The target was a transcriptional repressor with the sequence: MTVTHAGPMVPAANVEDAVELVRARGLRVSAARRVVIEALFASRGPVSAEEIADGLGGRTVPSDVGSVYRNLETLERLGLVRHFHLGHGPGRYALAGDEAREYLYCESCGSTRAVDPAELDAVRELVRDELDFHARFTHFPIAGLCRECVDEEDQPHGRSATADAARPRGEGSRR

The starting binder had the sequence: MTREEKEQMLIEQLDLIALFALRTGNSEKARKLFNAAMGIIRELGLDSPELRSAAKEAARIIEEKQ

Backbone model:
């Protein structure tokens, strides 16, 4: 059994705060570790180790994926990042402070969007009032379609027409 | 400065040199800076596991960018 990463969450406001927190825990901040920290702050949300290693589409320095995994494990053990499951892809990591944020996840294009929890208060209230259930979005996103992907599905055709094809009677899409 | 403070400062310099090599790909300039830092380390008689680890990491990164 692997030792769990149960340490308390230790949010950092920026790259330099995170660097100082790592150093305060007695650990060196190597170039490789700093690049991972910088990528986490540049991503502003859940990101995979592979995305970090690839340089976030040019926004950060590319690096070795094995090094990224090792550094993410260290940062998770220190409480600076958390591991998330979004969709069916590889696991994703976010800064500890981002746990206070809710996430919207587009099932079509894979984009994520962080929102303040207060923006979802009315949704939580509606669920409570109508279903007697206290909704929490802390481990999984609200999944759906972003505006761009909804607009593409609403284009009448196209004749990309999932509506005119093999859609089973009375059932939703297989996606 | 204490010996520990000098070691910490040089560890940070080695880490910054490695970061420079990663960000710029300029392995020639990074190697010159690395050699200067190692010269200072030798002159001051500094030697610790942490300092050796930082030097090894910086050297590896600089060589990867050549």

All structures and outcomes described here were predicted by computation, and none was measured.

## Round 1: L22M/S53F

The binder carrying L22M/S53F was predicted to underperform the starting design, the first incumbent, in binding the target. In the incumbent, L22 on helix 1 rested against target A31, while S53 on helix 3 only grazed target R28. The variant could not be placed reliably on the target. A more flexible methionine or a bulky phenylalanine might each have disturbed the fit, and neither edit was kept.

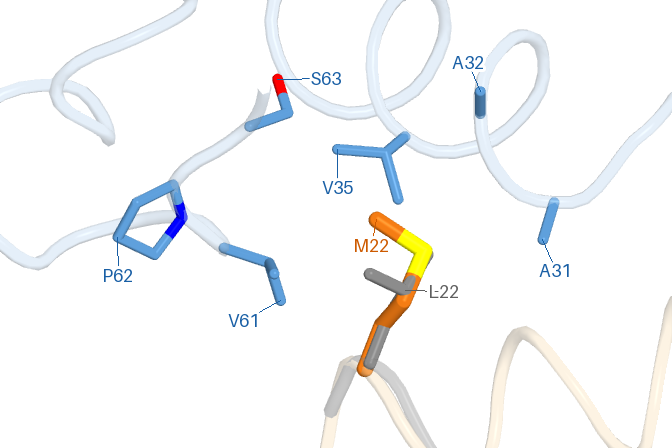
The L22M edit near target A31, V35 and V61, with the old side chain in gray, the new one in orange and target residues in blue. Only one of the repeated predictions is pictured each time, with dashes for its possible hydrogen bonds; the text follows the consensus of the predictions, so the two can differ.

## Round 2: A54S/E57D

Set against the incumbent, A54S/E57D was predicted to bind worse. Both edits lay on helix 3, where A54 had packed against target R28 and E57 had brushed target R28, S30 and A32. Serine added polarity and aspartate shortened the acid's reach, but no dependable binding mode emerged to show which mattered. The starting design remained the incumbent.

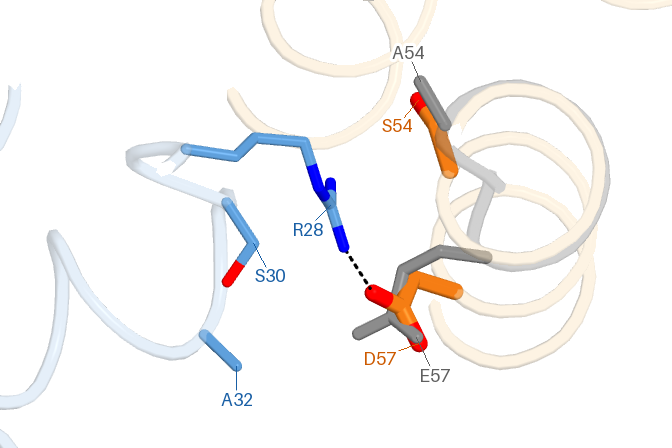
E57D and A54S beside target R28, S30 and A32.

## Round 3: L16R/S53E/E57D

Predicted binding after L16R/S53E/E57D was better than that of the incumbent. Where E57 had made only glancing contacts, D57 formed a salt bridge with target R28. E53 merely skimmed that arginine, as the serine had, and position 16 on helix 1 had no stable contact before or after. The new charge pair was a plausible source of the gain, although E57D had also been part of the previous loss. All three edits were carried forward.

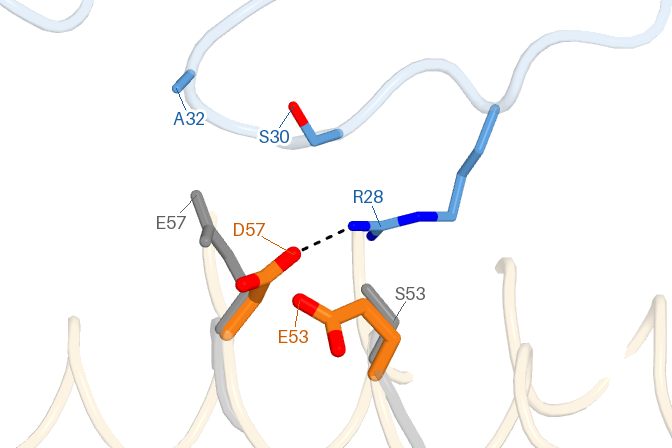
E57D and S53E with target R28, S30 and A32.

## Round 4: R23D/F34Y

For the R23D/F34Y variant, binding was predicted to deteriorate sharply. Binder R23 on helix 1 had formed a salt bridge with target E38, despite lying near the positive target R34, whereas binder F34 on helix 2 had no lasting contact. Reversing the charge may have turned attraction to target E38 into repulsion, but the variant's placement was too uncertain to confirm this. Both edits were discarded.

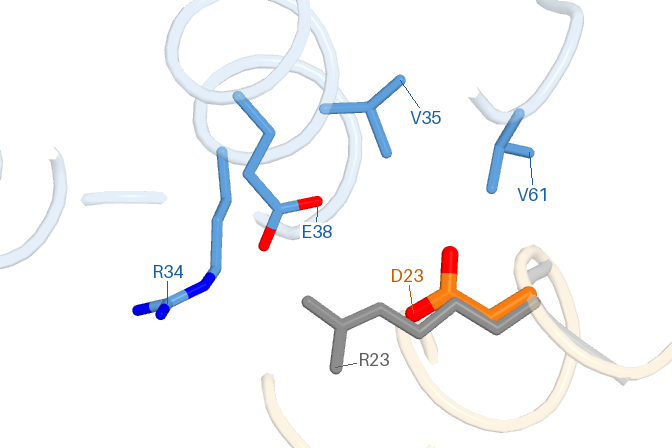
R23D near target R34 and E38, with the variant superimposed on the earlier design's pose.

## Round 5: R60I/E64G

The binder carrying R60I/E64G outperformed the incumbent in predicted binding. The edits removed two charged side chains from the end of helix 3, leaving a hydrophobic isoleucine and a flexible glycine. Neither position touched the target consistently before or after, so the contacts did not explain the gain. Both edits were retained.

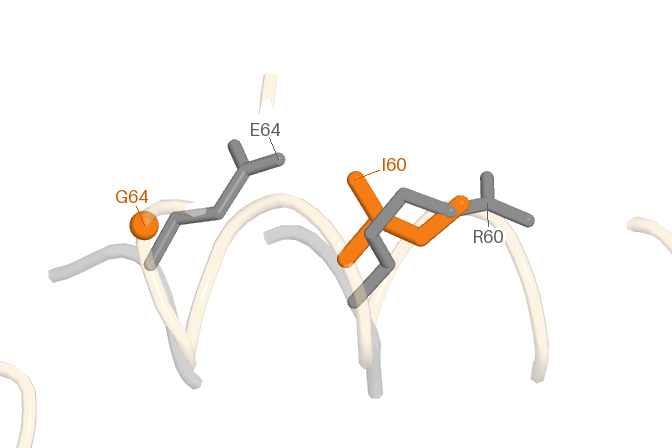
R60I and E64G, with no target residue near enough to be drawn.

## Round 6: A54D/I61D

Compared with the incumbent, A54D/I61D was computed to bind far worse. On helix 3, A54 had lightly touched target R28 and I61 had grazed target A31. The variant had no well-defined position on the target. A carboxylate at binder position 61 would have faced a nonpolar methyl group, with little to repay the loss of surrounding water, though A54D may also have contributed. The incumbent stood.

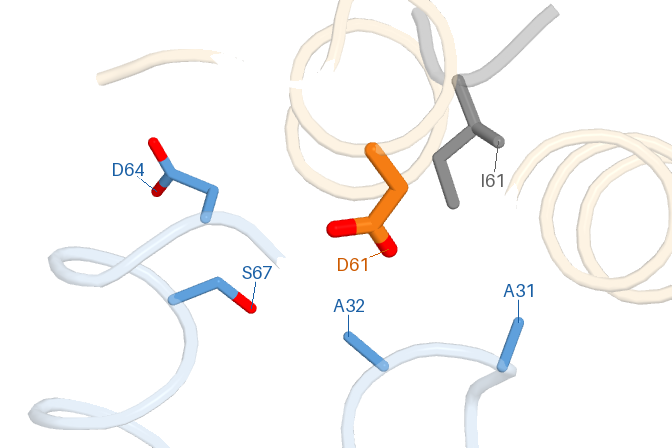
I61D beside target A31, A32, D64 and S67.

## Round 7: I11L/F20E/I40R

Modelled binding after I11L/F20E/I40R was worse than that of the incumbent. On helix 1, L11 packed against target R28, which I11 had only brushed, while binder positions 20 and 40 still made no regular contact.

The binder also shifted. Its E53 and K56 gained salt bridges with target R70 and D64, respectively, and its D57 settled against target A32. In exchange, binder L22 left target A31, and the bridges from R23 to target E38 and from D57 to target R28 broke. The losses may have outweighed the gains, and the variant was dropped.

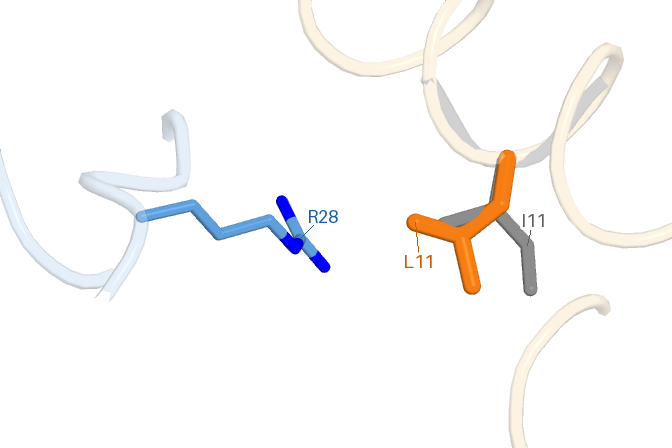
I11L beside target R28, with the old binder superimposed on the new pose.

## Round 8: D15E/L19I/A54E

For D15E/L19I/A54E, binding was expected to weaken greatly. On helix 1, D15 had paired with target R28 and L19 had rested on target A31, while A54 on helix 3 barely reached target R28. The helix 1 edits preserved charge and hydrophobicity but altered length and branching, and no reliable complex was obtained. Shape may therefore have mattered there, although the added acid at position 54 confounded that reading. None of the edits was kept.

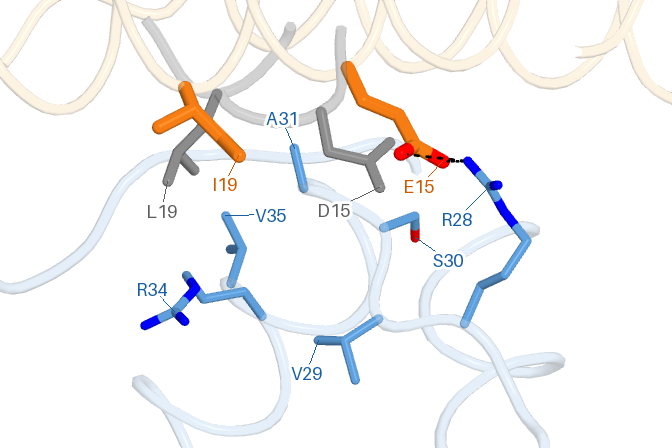
D15E and L19I with target R28, S30, A31 and R34.

## Round 9: I11A/L22K/A54V

The binder carrying I11A/L22K/A54V fell far short of the incumbent in predicted binding. Its I11 and A54 had been marginal neighbours of target R28, whereas L22 had packed against target A31. Lysine put a charge at that nonpolar contact, which could explain why the variant found no convincing placement, but the effect was not isolated. The incumbent was unchanged.

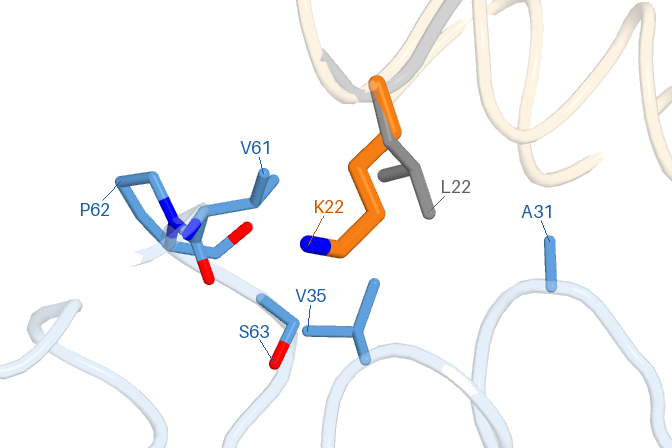
L22K near target A31, V35 and V61, with the variant overlaid on the earlier design's pose.

## Round 10: L22R/E53D/Q66E

Against the incumbent, L22R/E53D/Q66E was predicted to bind far worse. Binder E53 had scarcely touched target R28, and the terminal Q66 had no steady partner. As in the previous round, the leucine facing target A31 gave way to a long cation and the binding mode became uncertain, suggesting that this was the main liability. The edits were rejected.

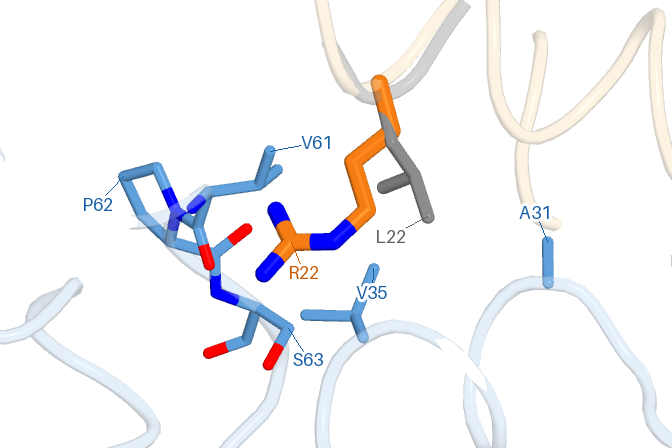
L22R near target A31, V35 and V61, with the variant placed on the earlier design's pose.

## Round 11: I11L/A54T/K65V

Computed binding after I11L/A54T/K65V was better than that of the incumbent. In the binder's terminal loop, V65 made a hydrophobic contact with target V61, where lysine had lacked a stable partner. Binder positions 11 and 54 lost their faint contacts with target R28.

The pose shifted as well. Binder D15 gained a hydrogen bond to the backbone of target A31, L22 reached target V35, and E53 formed a salt bridge with target R70. The bridges from R23 to target E38 and from D57 to target R28 were lost. Fuller coverage of the target's nonpolar patch plausibly helped offset those losses, and all three edits were carried forward.

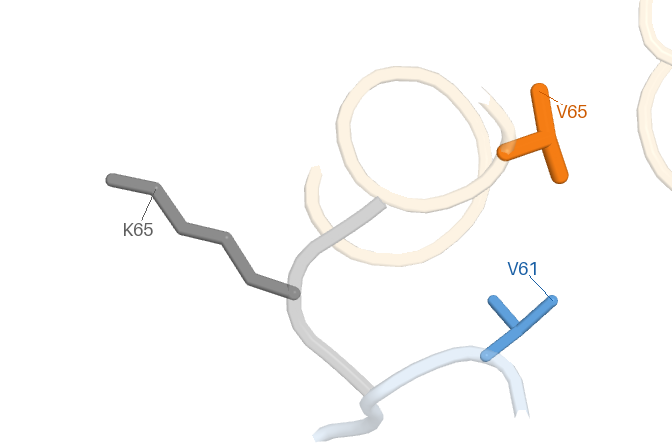
K65V beside target V61, with the old binder overlaid on the new pose.

## Round 12: D15I/L19W

For D15I/L19W, predicted binding deteriorated severely. Binder D15 had lain against target S30 and accepted a backbone hydrogen bond from target A31, the residue on which binder L19 rested. Isoleucine could not accept that bond, and tryptophan may have been too large for the site. The variant could not be positioned with confidence and was discarded.

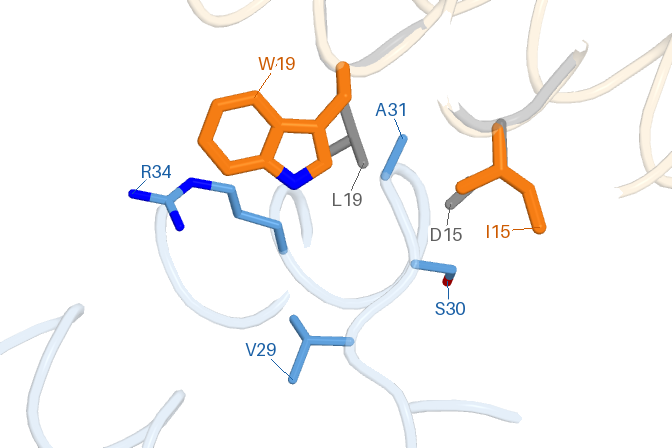
L19W and D15I near target S30, A31 and R34, with the variant superimposed on the earlier design's pose.

## Round 13: L19M/E53D/D57H

The binder carrying L19M/E53D/D57H was predicted to bind far less well than the incumbent. M19 kept the contact with target A31 and added target R34, and D53 preserved the salt bridge with target R70. Binder D57 had packed against target A32 and hydrogen-bonded to target S67, close to the like-charged target D64. H57 simply leaned on target D64 and S67. Losing the hydrogen bond and the alanine contact may have cost more than relieving the repulsion gained. The incumbent stood.

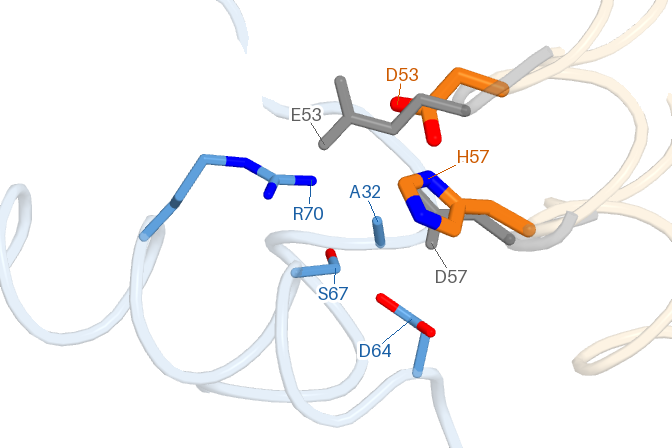
D57H and E53D with target A32, D64, S67 and R70.

## Round 14: L22R/E53Y/D57E

Relative to the incumbent, L22R/E53Y/D57E was computed to bind far worse. Arginine replaced a leucine that now covered target A31, V35 and V61, tyrosine removed the charge paired with target R70, and glutamate lengthened the side chain bonded to target S67. Any of these could have accounted for the lack of a settled pose, and none was retained.

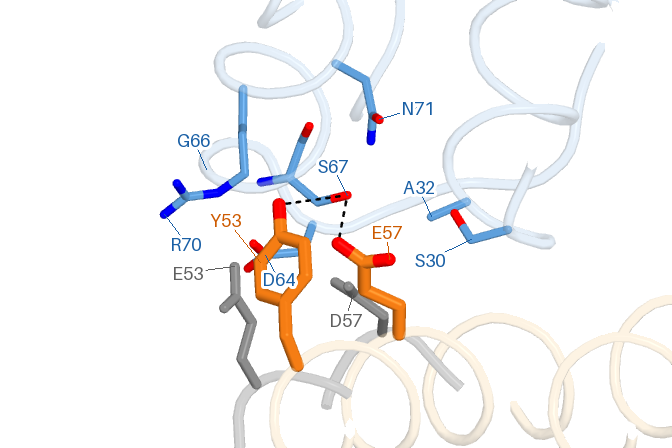
D57E and E53Y near target A32, D64, S67 and R70.

## Round 15: L19T/K56Y

Predicted binding after L19T/K56Y was far worse than that of the incumbent. The shorter T19 hardly reached target A31, against which leucine had packed. On helix 3, Y56 still touched target D64 but lacked lysine's salt bridge to it. Binder D15 also lost its backbone hydrogen bond to target A31. A new contact between binder I61 and target A32 apparently did not compensate, and the variant was dropped.

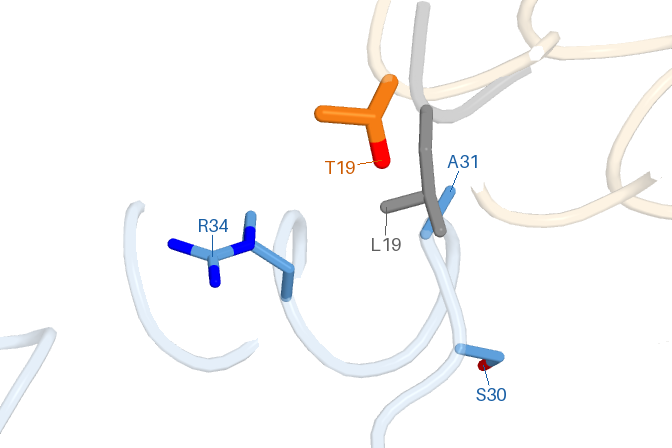
L19T beside target S30, A31 and R34.

## Round 16: R23K/I61T

For R23K/I61T, binding was expected to decline steeply. Binder R23 no longer had a persistent contact, whereas I61 sat against target A31, V35 and V61. A smaller, polar threonine on that hydrophobic patch seemed a likelier cause than the exchange of one cation for another, although the variant gave no trustworthy pose. Neither edit was kept.

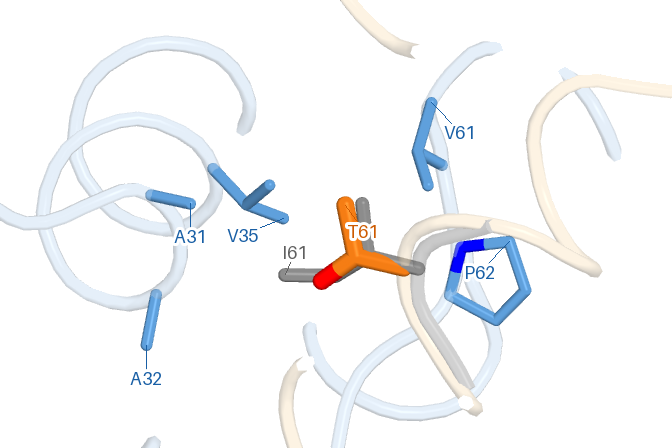
I61T near target A31, V35 and V61, with the variant overlaid on the earlier design's pose.

## Round 17: F20E/K56R

The binder carrying F20E/K56R surpassed the incumbent in modelled binding. R56 kept the salt bridge with target D64, though not lysine's packing against it, and position 20 on helix 1 remained without a steady contact. Arginine's guanidinium group may have paired more favorably with the carboxylate, but the contacts alone did not account for the gain. Both edits were carried forward.

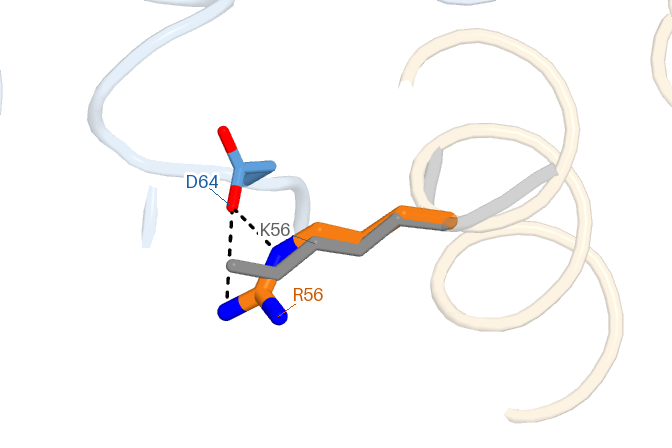
K56R beside target D64.

## Round 18: L22M/D57Q/V65P

Set against the incumbent, L22M/D57Q/V65P was predicted to bind far worse. Binder L22 had covered target A31, V35 and V61, D57 had engaged target A32 and S67, and V65 had touched target V61. Methionine changed the hydrophobic shape, glutamine was longer and neutral, and proline constrained the backbone. With no reliable placement, their effects could not be separated, and the variant was rejected.

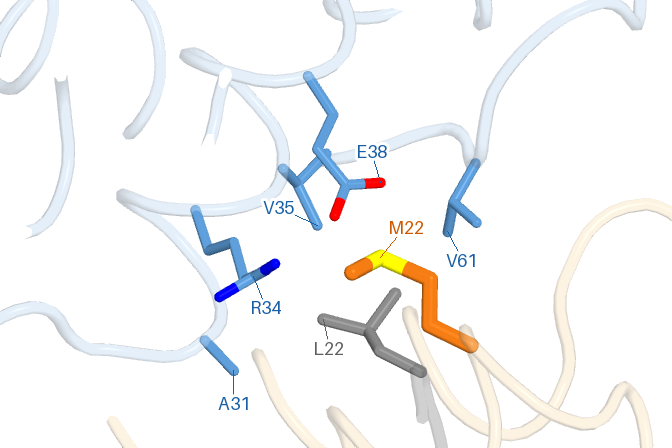
L22M near target A31, R34, V35 and V61.

## The final design and what the predictions favored

The best design was the incumbent from round 17, predicted to bind far better than the start and with a confidently modelled interface. It carried I11L/L16R/F20E/S53E/A54T/K56R/E57D/R60I/E64G/K65V.

Its sequence was: MTREEKEQMLLEQLDRIALEALRTGNSEKARKLFNAAMGIIRELGLDSPELRETARDAAIIIEGVQ

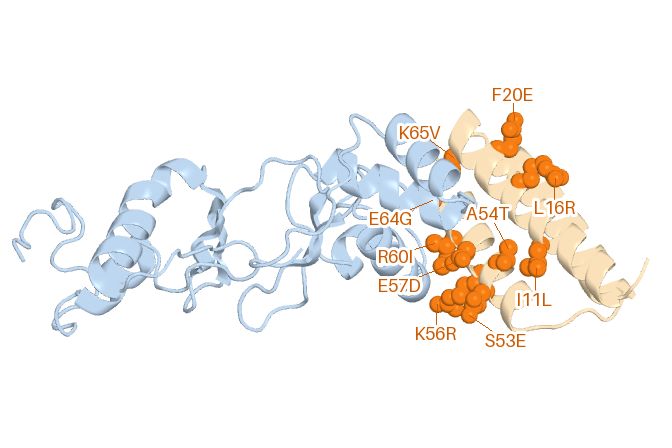
The whole final complex, with the target in pale blue, the binder in pale orange and side chains that differ from the start as orange spheres.

Because edits always came in groups, preferences at single positions remained inferences. Indeed, E57D, I11L and F20E each appeared in a losing combination before being retained in another.

The predictions favored aliphatic side chains over the target's nonpolar patch of A31, V35 and V61. Binder L22 and I61 spanned the patch, with L19 on target A31 and V65 on target V61, while I60 lay against target S63 and D64. Around this core they favored complementary polar groups. A short acid at binder position 15 paired with target R28 and bonded to the backbone of target A31, and another at 57 bonded to target S67 despite the nearby target D64. Glutamate at 53 met target R70, and a cation at 56 met target D64.

By the same predictions, the changes to avoid were charged residues or methionine at binder position 22, polar or acidic residues at 61, departures from leucine at 19, replacement of the aspartates at 15 and 57, even by glutamate, and loss of the charges at 53 and 56.